# Minibinder against a HotDog ACOT-type domain protein

The target is a HotDog ACOT-type domain-containing protein from a Lentisphaeria bacterium, and the binder is a 63-residue minibinder.

Target sequence: MEETLAFEGLSRITSHLVMTGDLGVSGNLFGGKVMAWMDEAAAIYAMWATGSEKVVTRRFSEILFDKPVRNGELLEFYCGRPKTGRTSITFDIVASVRGMVKCQAECTFVAVNPDGSKKEVDWAKSPLA

Starting binder sequence: MFNYYHSIIIQVVRLVLRLLRKPGADPEEVYREAEKLAKGDPKRDQAMFAAEFIIDKWKEKNQ

The predicted pose of the binder on its target:
């Protein structure tokens, strides 16, 4: 399987065991839960990469929910392949079960000061440097 | 658009980042503080996994 190329440059950030309370009316993992978990993992990655304790979601690309995730499966979230901006970071996020991609996006997060204004990132001090 | 997370996972990550930024940071002490914060929470394991990722990456650059 070519799963290593799909995950190249990515790090596992979080995982979640799908439980009955996470299911939608279809009996599969609710798409809203996937989006919430995806945003959570992406925020963690962005905070780590920028060194900022506060980040905000700017954008997610199109997300397709055409690969069902079932009760009892462990959904893992991977982030990486960053592109840096003055106050932002754009990177890939992949959600998978047992190495099989279920959902993915490109996303952008902005580092912010406590007052909500954009914060310049010192990329020389970033763990990405 | 602004997203502020108050989940235990995000709270632990913020604590870890804050503590590692200090001069003379001790990663074992940072880990113990993260664990104290997460103790008893249903999401403890996820919070500690995220903490360990950050701490391990810090150790790679700083030790």
């Amino acid at each position: 399987m070519e799963e290593t190329l799909a995950f190249e440059g990515l790090s596992r950030i979080t995982s979640h065991l799908v439980m009955t309370g996470d299911l939608g009316v279809s009996g599969n993992l609710f798409g809203g839960k996937v989006m919430a978990w995806m945003d959570e993992a992406a925020a963690i990655y962005a905070m780590w990469a920028t060194g900022s304790e506060k980040v905000v979601t700017r954008r997610f690309s199109e997300i397709l929910f055409d690969k069902p995730v079932r009760n009892g499966e462990l959904l893992e979230f991977y982030c990486g392949r960053p592109k840096t901006g003055r106050t932002s970071i754009t990177f890939d996020i992949v959600a998978s079960v047992r190495g099989m991609v279920k959902c993915q996006a490109e996303c952008t997060f902005v580092a912010v000061n406590p007052d909500g204004s954009k914060k310049e990132v010192d990329w020389a001090k970033s763990p990405l440097a | 658009m602004f997203n502020y997370y108050h989940s235990i996972i995000i709270q632990v990550v913020r604590l870890v980042l804050r503590l590692l930024r200090k001069p003379g940071a001790d990663p074992e002490e940072v880990y113990r503080e993260a664990e104290k914060l997460a103790k008893g929470d249903p999401k403890r394991d996820q919070a500690m996994f995220a903490a360990e990722f950050i701490i391990d990456k810090w150790k790679e650059k700083n030790q």

All structures and all verdicts on this page are computed; none has been measured.

## The site

The target offers a helix carrying E40, I44, Y45, M47 and W48, a strand running from S11 to H16, a loop around G51 and E53, and a tail from S126 to A129. The patch is greasy in the middle (I44, M47, W48, with I13 alongside) and polar or charged at its edges.

The starting binder meets it with two helices. On helix 1, I10, V13 and L17 pack on the target's I44 and M47, while R14, R18 and R21 gather around E53. On helix 3, F49, A50, F53, I54 and K57 cover the strand and W48, and K61 reaches the backbone of S126. Between them, K43 sits in a loop next to H16. This design is the first current lead, and each mutant below is compared with the lead of its moment.

## F2I, L17I, I54F

This mutant swaps F2 in the N-terminal loop, L17 on helix 1 and I54 on helix 3. The modelled interaction gets much weaker, and the lead stays. The contacts don't explain why. I17 still packs on the target's M47, F54 keeps W48 and adds I44, and I2 picks up V56 where F2 had no lasting contact. The three swaps came together, so none can be singled out.

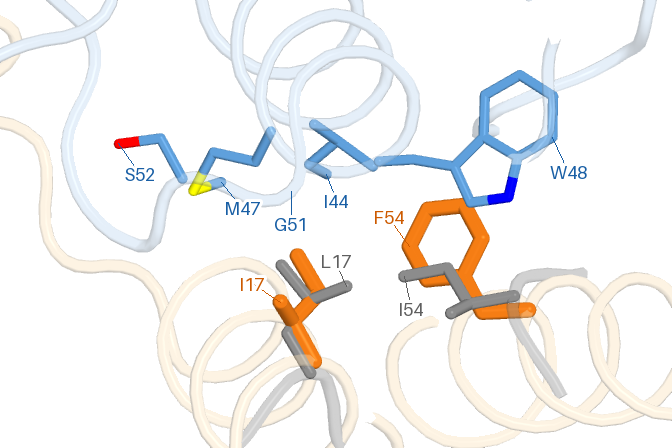
L17I and I54F near the target's I44, M47, W48, G51 and S52, with the old side chains in gray, the new ones in orange and the target in blue. These views use one predicted model apiece and draw its polar contacts as dashes; the text follows the consensus of the predictions, so the two can differ.

## R14Y, R21K, K61Y

Two helix 1 arginines and the lysine near the end of helix 3 change together. Predicted binding is far weaker, so the lead is kept. Y14 still hydrogen-bonds to the backbone of E53 and adds packing on M47. K21 holds its hydrogen bond to the backbone of G51 but loses the salt bridge with E53, and the unchanged R18 loses its own. Y61 trades a hydrogen bond to the backbone of S126 for packing on P127. Part of the cost is probably that E53, a negative residue, is left without any salt bridge.

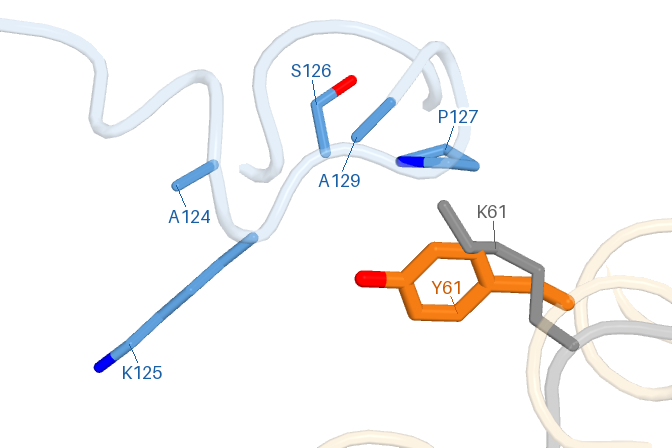
K61Y beside the target's A124, K125, S126, P127 and A129.

## F2H, V13F

Here the swaps are at F2 in the loop and V13, in the middle of helix 1. By the model, this mutant is much less likely to bind, and it is not carried forward. H2 has no more contact than F2 had. F13 keeps V13's packing on I44 and M47 and reaches W48 too, but across the interface F49 lets go of I13, and F53 loses both S11 and I13. The larger ring may be crowding helix 3 away from the strand.

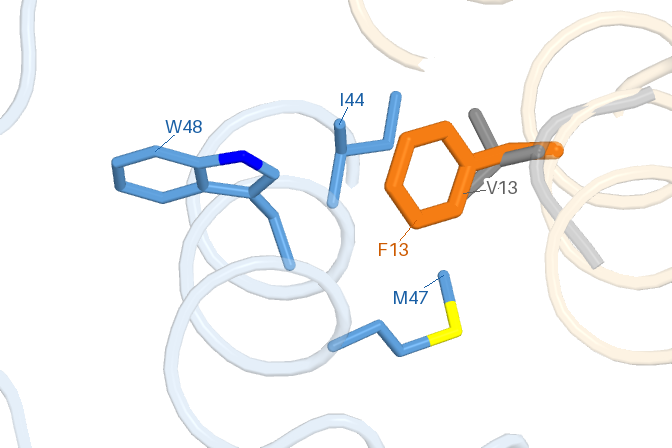
V13F against the target's I44, M47 and W48.

## Y4W, Q46T, E52D

One swap falls in the N-terminal loop and two on helix 3. The modelled interface improves, and this mutant becomes the current lead. W4 packs on D39, E40 and A43 and hydrogen-bonds to D39, where Y4 made no steady contact. Q46 only grazed S15 and H16; T46 packs on T14 and H16 and hydrogen-bonds to the backbone of S15. Position 52 touches nothing before or after. A compact side chain with a hydroxyl plausibly suits this polar strand, though the gain can't be divided among the three swaps.

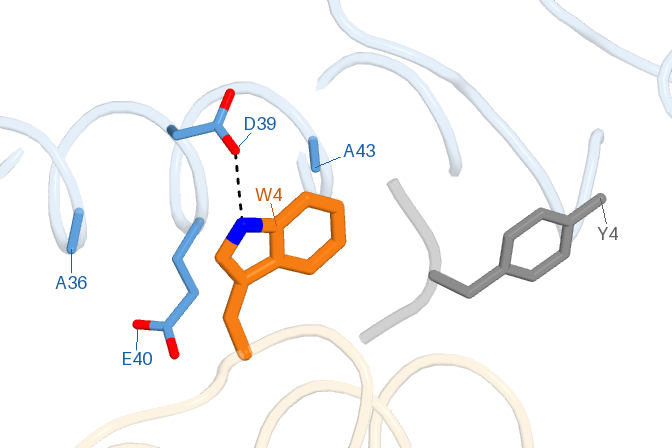
Y4W near the target's A36, D39, E40 and A43, with the old binder laid onto the new pose.

## R14E, F53H, K57R

This mutant changes R14 on helix 1 together with F53 and K57 on helix 3. The modelled interaction becomes far weaker, and the lead stands. The model can't place this mutant dependably, so its new contacts can't be read. In the lead, R14 packs on M47 and hydrogen-bonds to the backbone of E53, F53 packs on S11, I13 and W48, and K57 lies on W48. One likely problem is E14, which brings a negative charge towards the negative E53.

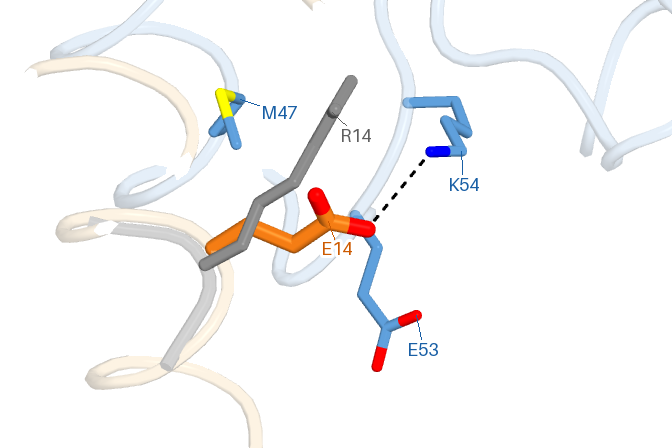
R14E with the target's M47, E53 and K54.

## R18Y, A50I

R18 on helix 1 and A50 on helix 3 are swapped. Predicted binding is much weaker, and the lead is unchanged. Y18 only brushes E53, where R18 packed and formed a salt bridge. I50 keeps A50's contact with I44 and adds I13, yet other contacts slip: I9 leaves E40, T46 leaves H16 and K61 leaves P127. Losing the positive charge opposite E53 is a reasonable suspect, but the effect of I50 isn't separated from it.

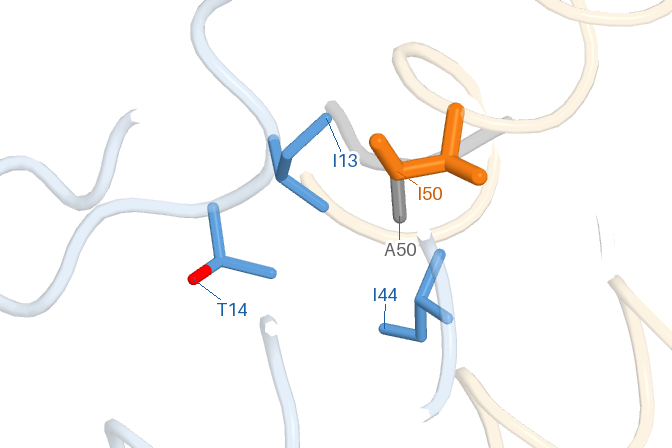
A50I beside the target's I13, T14 and I44.

## F2Y, K61F

The loop residue F2 and K61, near the end of helix 3, are exchanged for other aromatics. The modelled interface deteriorates plainly, and the lead holds. K61 had hydrogen bonds to the backbone of P127 and A129 as well as packing on P127. F61 packs on S126 and P127 but has no polar group with which to replace those bonds, which may account for the loss. F2's faint touch on A36 also disappears.

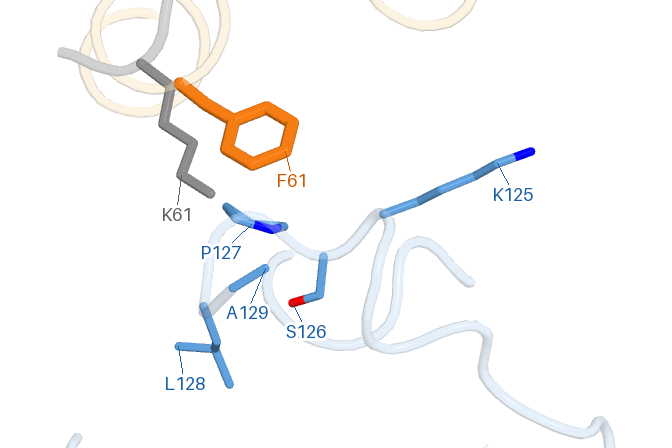
K61F along the target's K125, S126, P127, L128 and A129.

## R21Y, K43S, A50Y

The swaps are on helix 1 (R21), in the loop before helix 3 (K43) and on helix 3 (A50). This mutant is far less likely to bind, by the model, and is dropped. Its placement is too uncertain for the new contacts to be trusted. Before the swaps, R21 had a salt bridge with E53, K43 lightly touched H16 and W37, and the small A50 sat against I44. A large ring at position 50 may simply not fit, though losing R21's charge could matter as well.

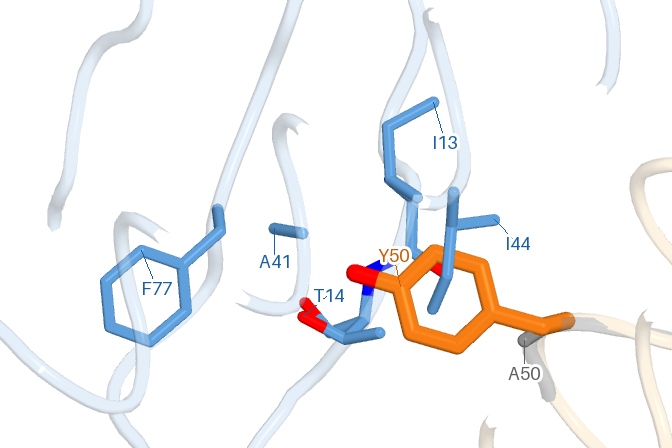
A50Y near the target's I13, T14, A41, I44 and F77, with the variant laid onto the earlier design's pose.

## F2Q, T46H

F2 in the loop and T46 on helix 3 change. The modelled interaction weakens greatly, and the lead remains. H46 keeps the hydrogen bond to the backbone of S15 but no longer packs on T14 and H16. Elsewhere I10 gains M47 and R14 gains E53, while I9 loses E40. The bulkier histidine may fit the strand less well than threonine, but that seems a thin explanation for so large a drop.

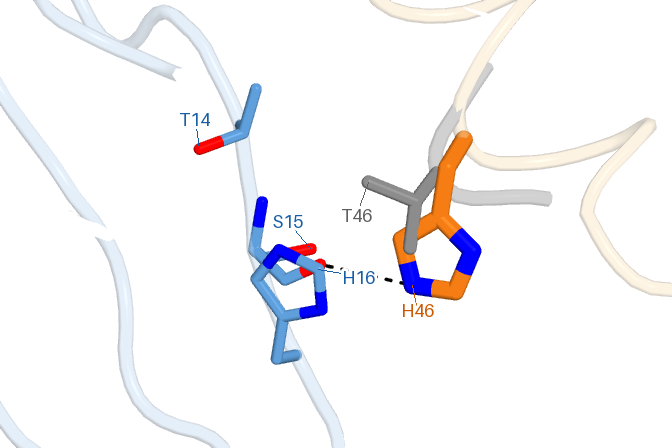
T46H facing the target's T14, S15 and H16.

## M1S, F2P

Both swaps are at the very start of the binder chain. Predicted binding is about the same, and the lead is kept. M1 and S1 both lack steady contact, and P2 gives up only F2's slight touch on A36. R14 now packs on E53 as well. With so little contact here to begin with, little change is to be expected.

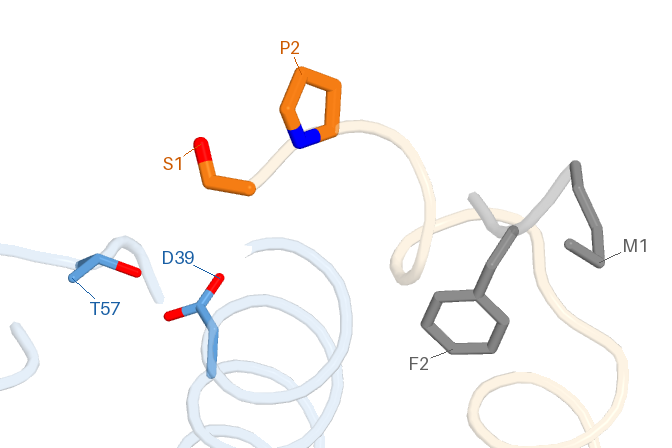
M1S and F2P near the target's D39 and T57, with the old binder laid onto the new pose.

## I10Y, R14K, K43S

Two helix 1 residues and the loop lysine change. The modelled interaction holds roughly level, so the lead stays in place. Y10 gives up I44 for M47 and hydrogen-bonds to the backbone of E53. K14 packs on E53 but loses R14's contact with M47 and its hydrogen bond to that same backbone. S43 has no steady contact in place of K43's light one. Y10's new hydrogen bond may make up for the one lost at position 14.

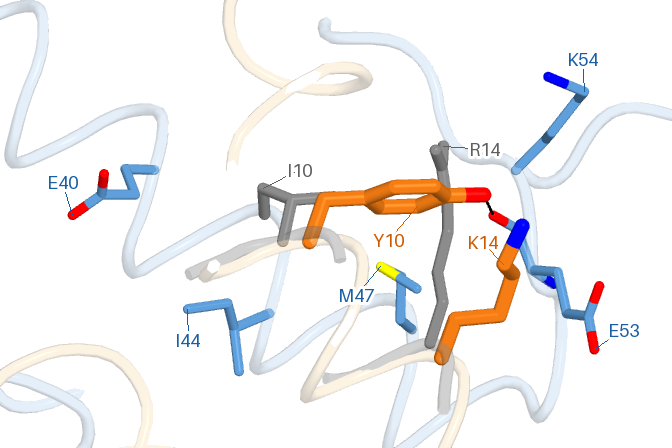
I10Y and R14K around the target's E40, I44, M47, E53 and K54.

## I10G, R14Q

The same two helix 1 positions change again, this time to glycine and glutamine. Predicted binding is far weaker, and the lead is retained. G10 only skims M47, where I10 packed on I44. Q14 packs on E53 but loses M47 and the backbone hydrogen bond. R18 and R21 both lose their salt bridges with E53. Glycine has no side chain to cover the greasy patch, and E53 again lacks a charged partner; both probably hurt.

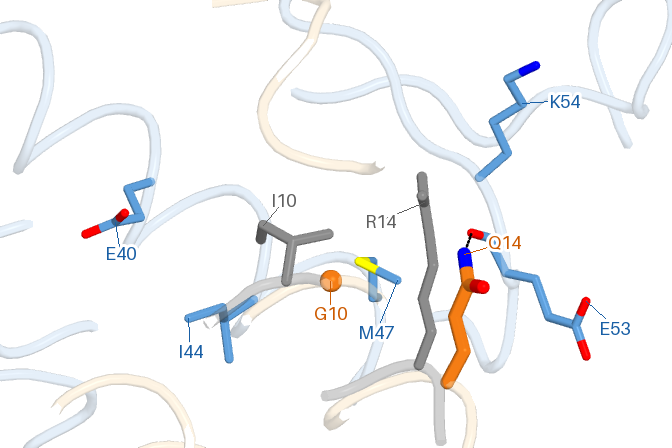
R14Q and I10G near the target's E40, I44, M47, E53 and K54.

## W4R, I9N, F53Y

These swaps affect W4 in the loop, I9 on helix 1 and F53 on helix 3. The modelled interface deteriorates badly, and the lead does not change. On paper, polar contacts multiply: R4 forms a salt bridge with D39 and hydrogen bonds to T57 and the backbone of V55, while N9 hydrogen-bonds to E40. Y53 keeps S11 and W48 but loses I13. That lost greasy contact may count, yet the contacts as a whole don't account for the size of the fall.

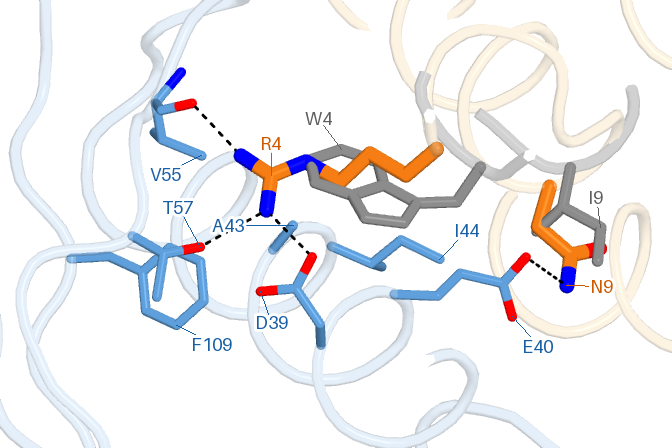
W4R and I9N among the target's D39, E40, A43, I44, V55, T57 and F109.

## F2R, W4V, I9Y

Two loop residues and I9 on helix 1 are swapped. The mutant is much less likely to bind, by the model, and the lead survives. V4 loses all of W4's contacts with D39, E40 and A43, and R2 only grazes V56. Y9 keeps E40 and gains packing and a hydrogen bond with H16, but I10 moves from I44 to M47. The larger side chain at position 9 may be what shifts I10; which swap costs most is unclear.

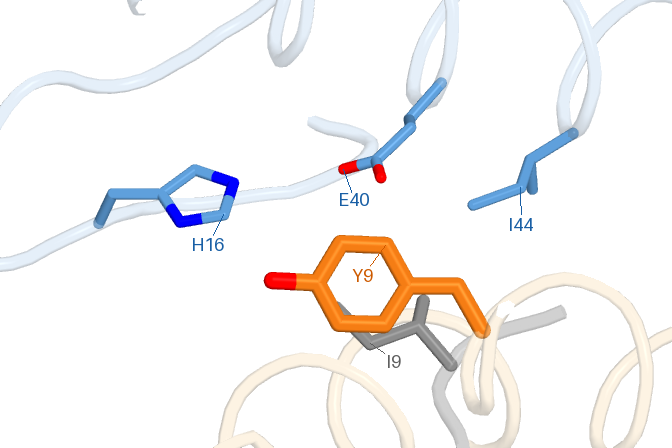
I9Y near the target's H16, E40 and I44.

## S7T, F49Q

S7 lies in the N-terminal loop and F49 on helix 3, facing the strand. Predicted binding is stronger, and this mutant is the new current lead. F49 packed on R12, I13 and T14. Q49 keeps T14, adds S15, and hydrogen-bonds to both the side chain and the backbone of S15. T7 touches E40 as lightly as S7 did. R14 also gains E53, and F53 gains Y45. A polar side chain probably suits S15 better than a greasy ring does, although S7T came along with it.

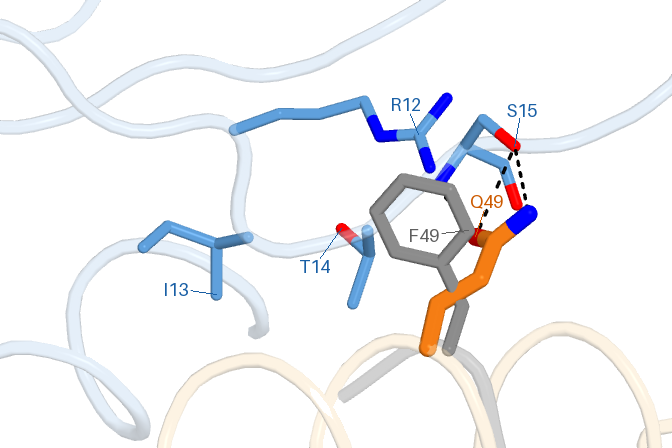
F49Q against the target's R12, I13, T14 and S15.

## W4E, R18N, Q49Y

The swaps are in the loop (W4), on helix 1 (R18) and on helix 3 (Q49). The modelled interaction is far weaker, and the lead stays. W4 no longer has steady contact in this lead, and E4 finds none either. N18 hydrogen-bonds to E53 but loses the packing and the salt bridge. Y49 packs on R12, I13, T14 and S15 and hydrogen-bonds to R12, but gives up both bonds to S15. The missing charge at 18 likely contributes, as a neutral side chain can't form a salt bridge.

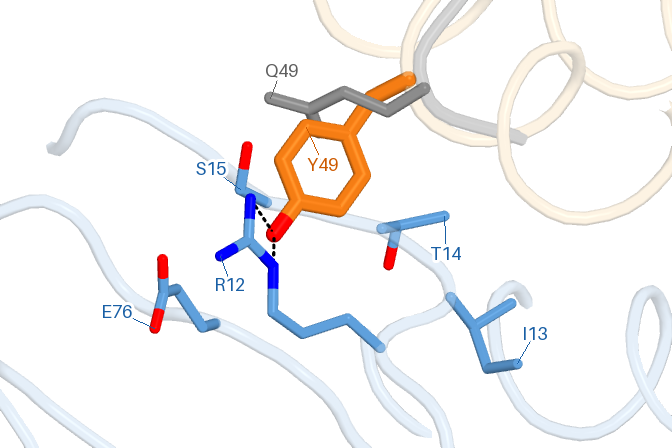
Q49Y along the target's R12, I13, T14, S15 and E76.

## N3P, R21K

N3 is in the loop and R21 on helix 1. The model sees next to no change in binding, and the lead is not replaced. Position 3 has no steady contact with either residue. K21 keeps the hydrogen bond to the backbone of G51 but loses the salt bridge with E53. Lysine keeps the positive charge, and R18 still pairs with E53, which may be why the loss is tolerated.

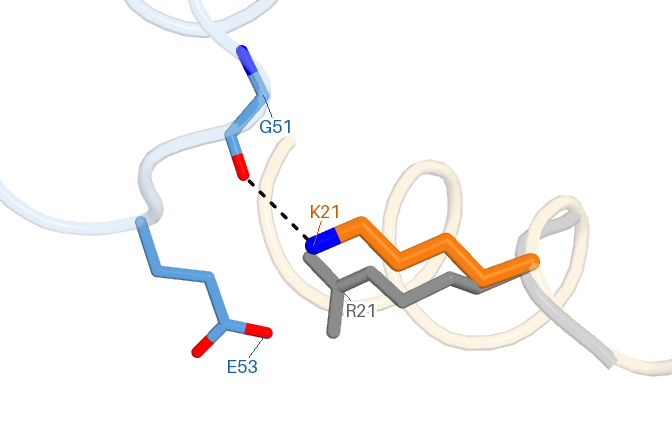
R21K with the target's G51 and E53.

## The final design

The last lead is the best design overall, and its predicted binding is far stronger than the starting design's. It carries Y4W, S7T, Q46T, F49Q and E52D.

Final binder sequence: MFNWYHTIIIQVVRLVLRLLRKPGADPEEVYREAEKLAKGDPKRDTAMQAADFIIDKWKEKNQ

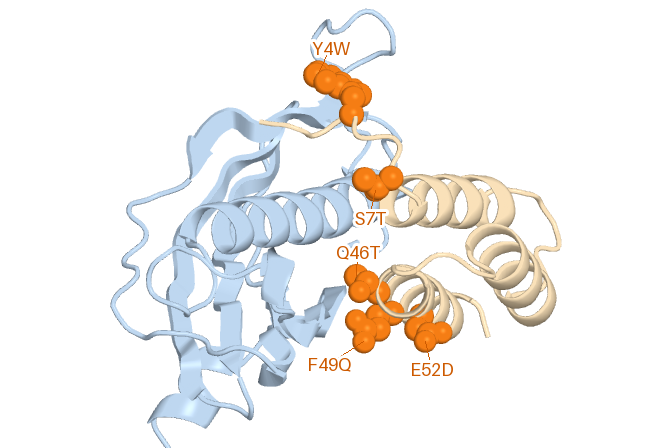
The whole final complex, with the target in pale blue, the binder in pale orange and the side chains that differ from the start as orange spheres.

## What this target wants from a binder

The predictions favor a greasy core with polar, well-matched edges. In the core, V13 and L17 on helix 1 and A50, F53 and I54 on helix 3 cover the target's I44, M47, W48 and I13. Every mutant that altered one of these fares far worse, even when the new side chain touches more of the target. Each had company, so the safe reading is to leave the core's shapes alone, and to be wary of bulk at 13 and 50 and of added polarity at 53. Position 10 accepts tyrosine in one mutant, while glycine appears in a poor one.

Around E53, the predictions favor positive charge. R18 looks the most important: both mutants with a neutral residue there drop sharply. Position 21 seems to tolerate lysine while R18 keeps its salt bridge. Position 14 can apparently be lysine when Y10 is present, but glutamate, glutamine and tyrosine all occur in much weaker mutants.

Along the strand, small or flexible polar side chains do best. T46 and Q49 both hydrogen-bond to S15, and both arrived in improved mutants; histidine at 46 and tyrosine at 49 appear in far weaker ones. At the tail, K61 is best left as a lysine that can hydrogen-bond to the backbone near P127, since neither aromatic tried there helps.

The first few residues matter less for contact. Positions 1 to 3 hardly meet the target, and proline at 2 or 3 changes little. W4 arrived with an improvement but has no steady contact in the final design, so its value remains open. The broadest caution is that more contacts don't guarantee stronger predicted binding: several mutants gain packing or hydrogen bonds and still fall far behind.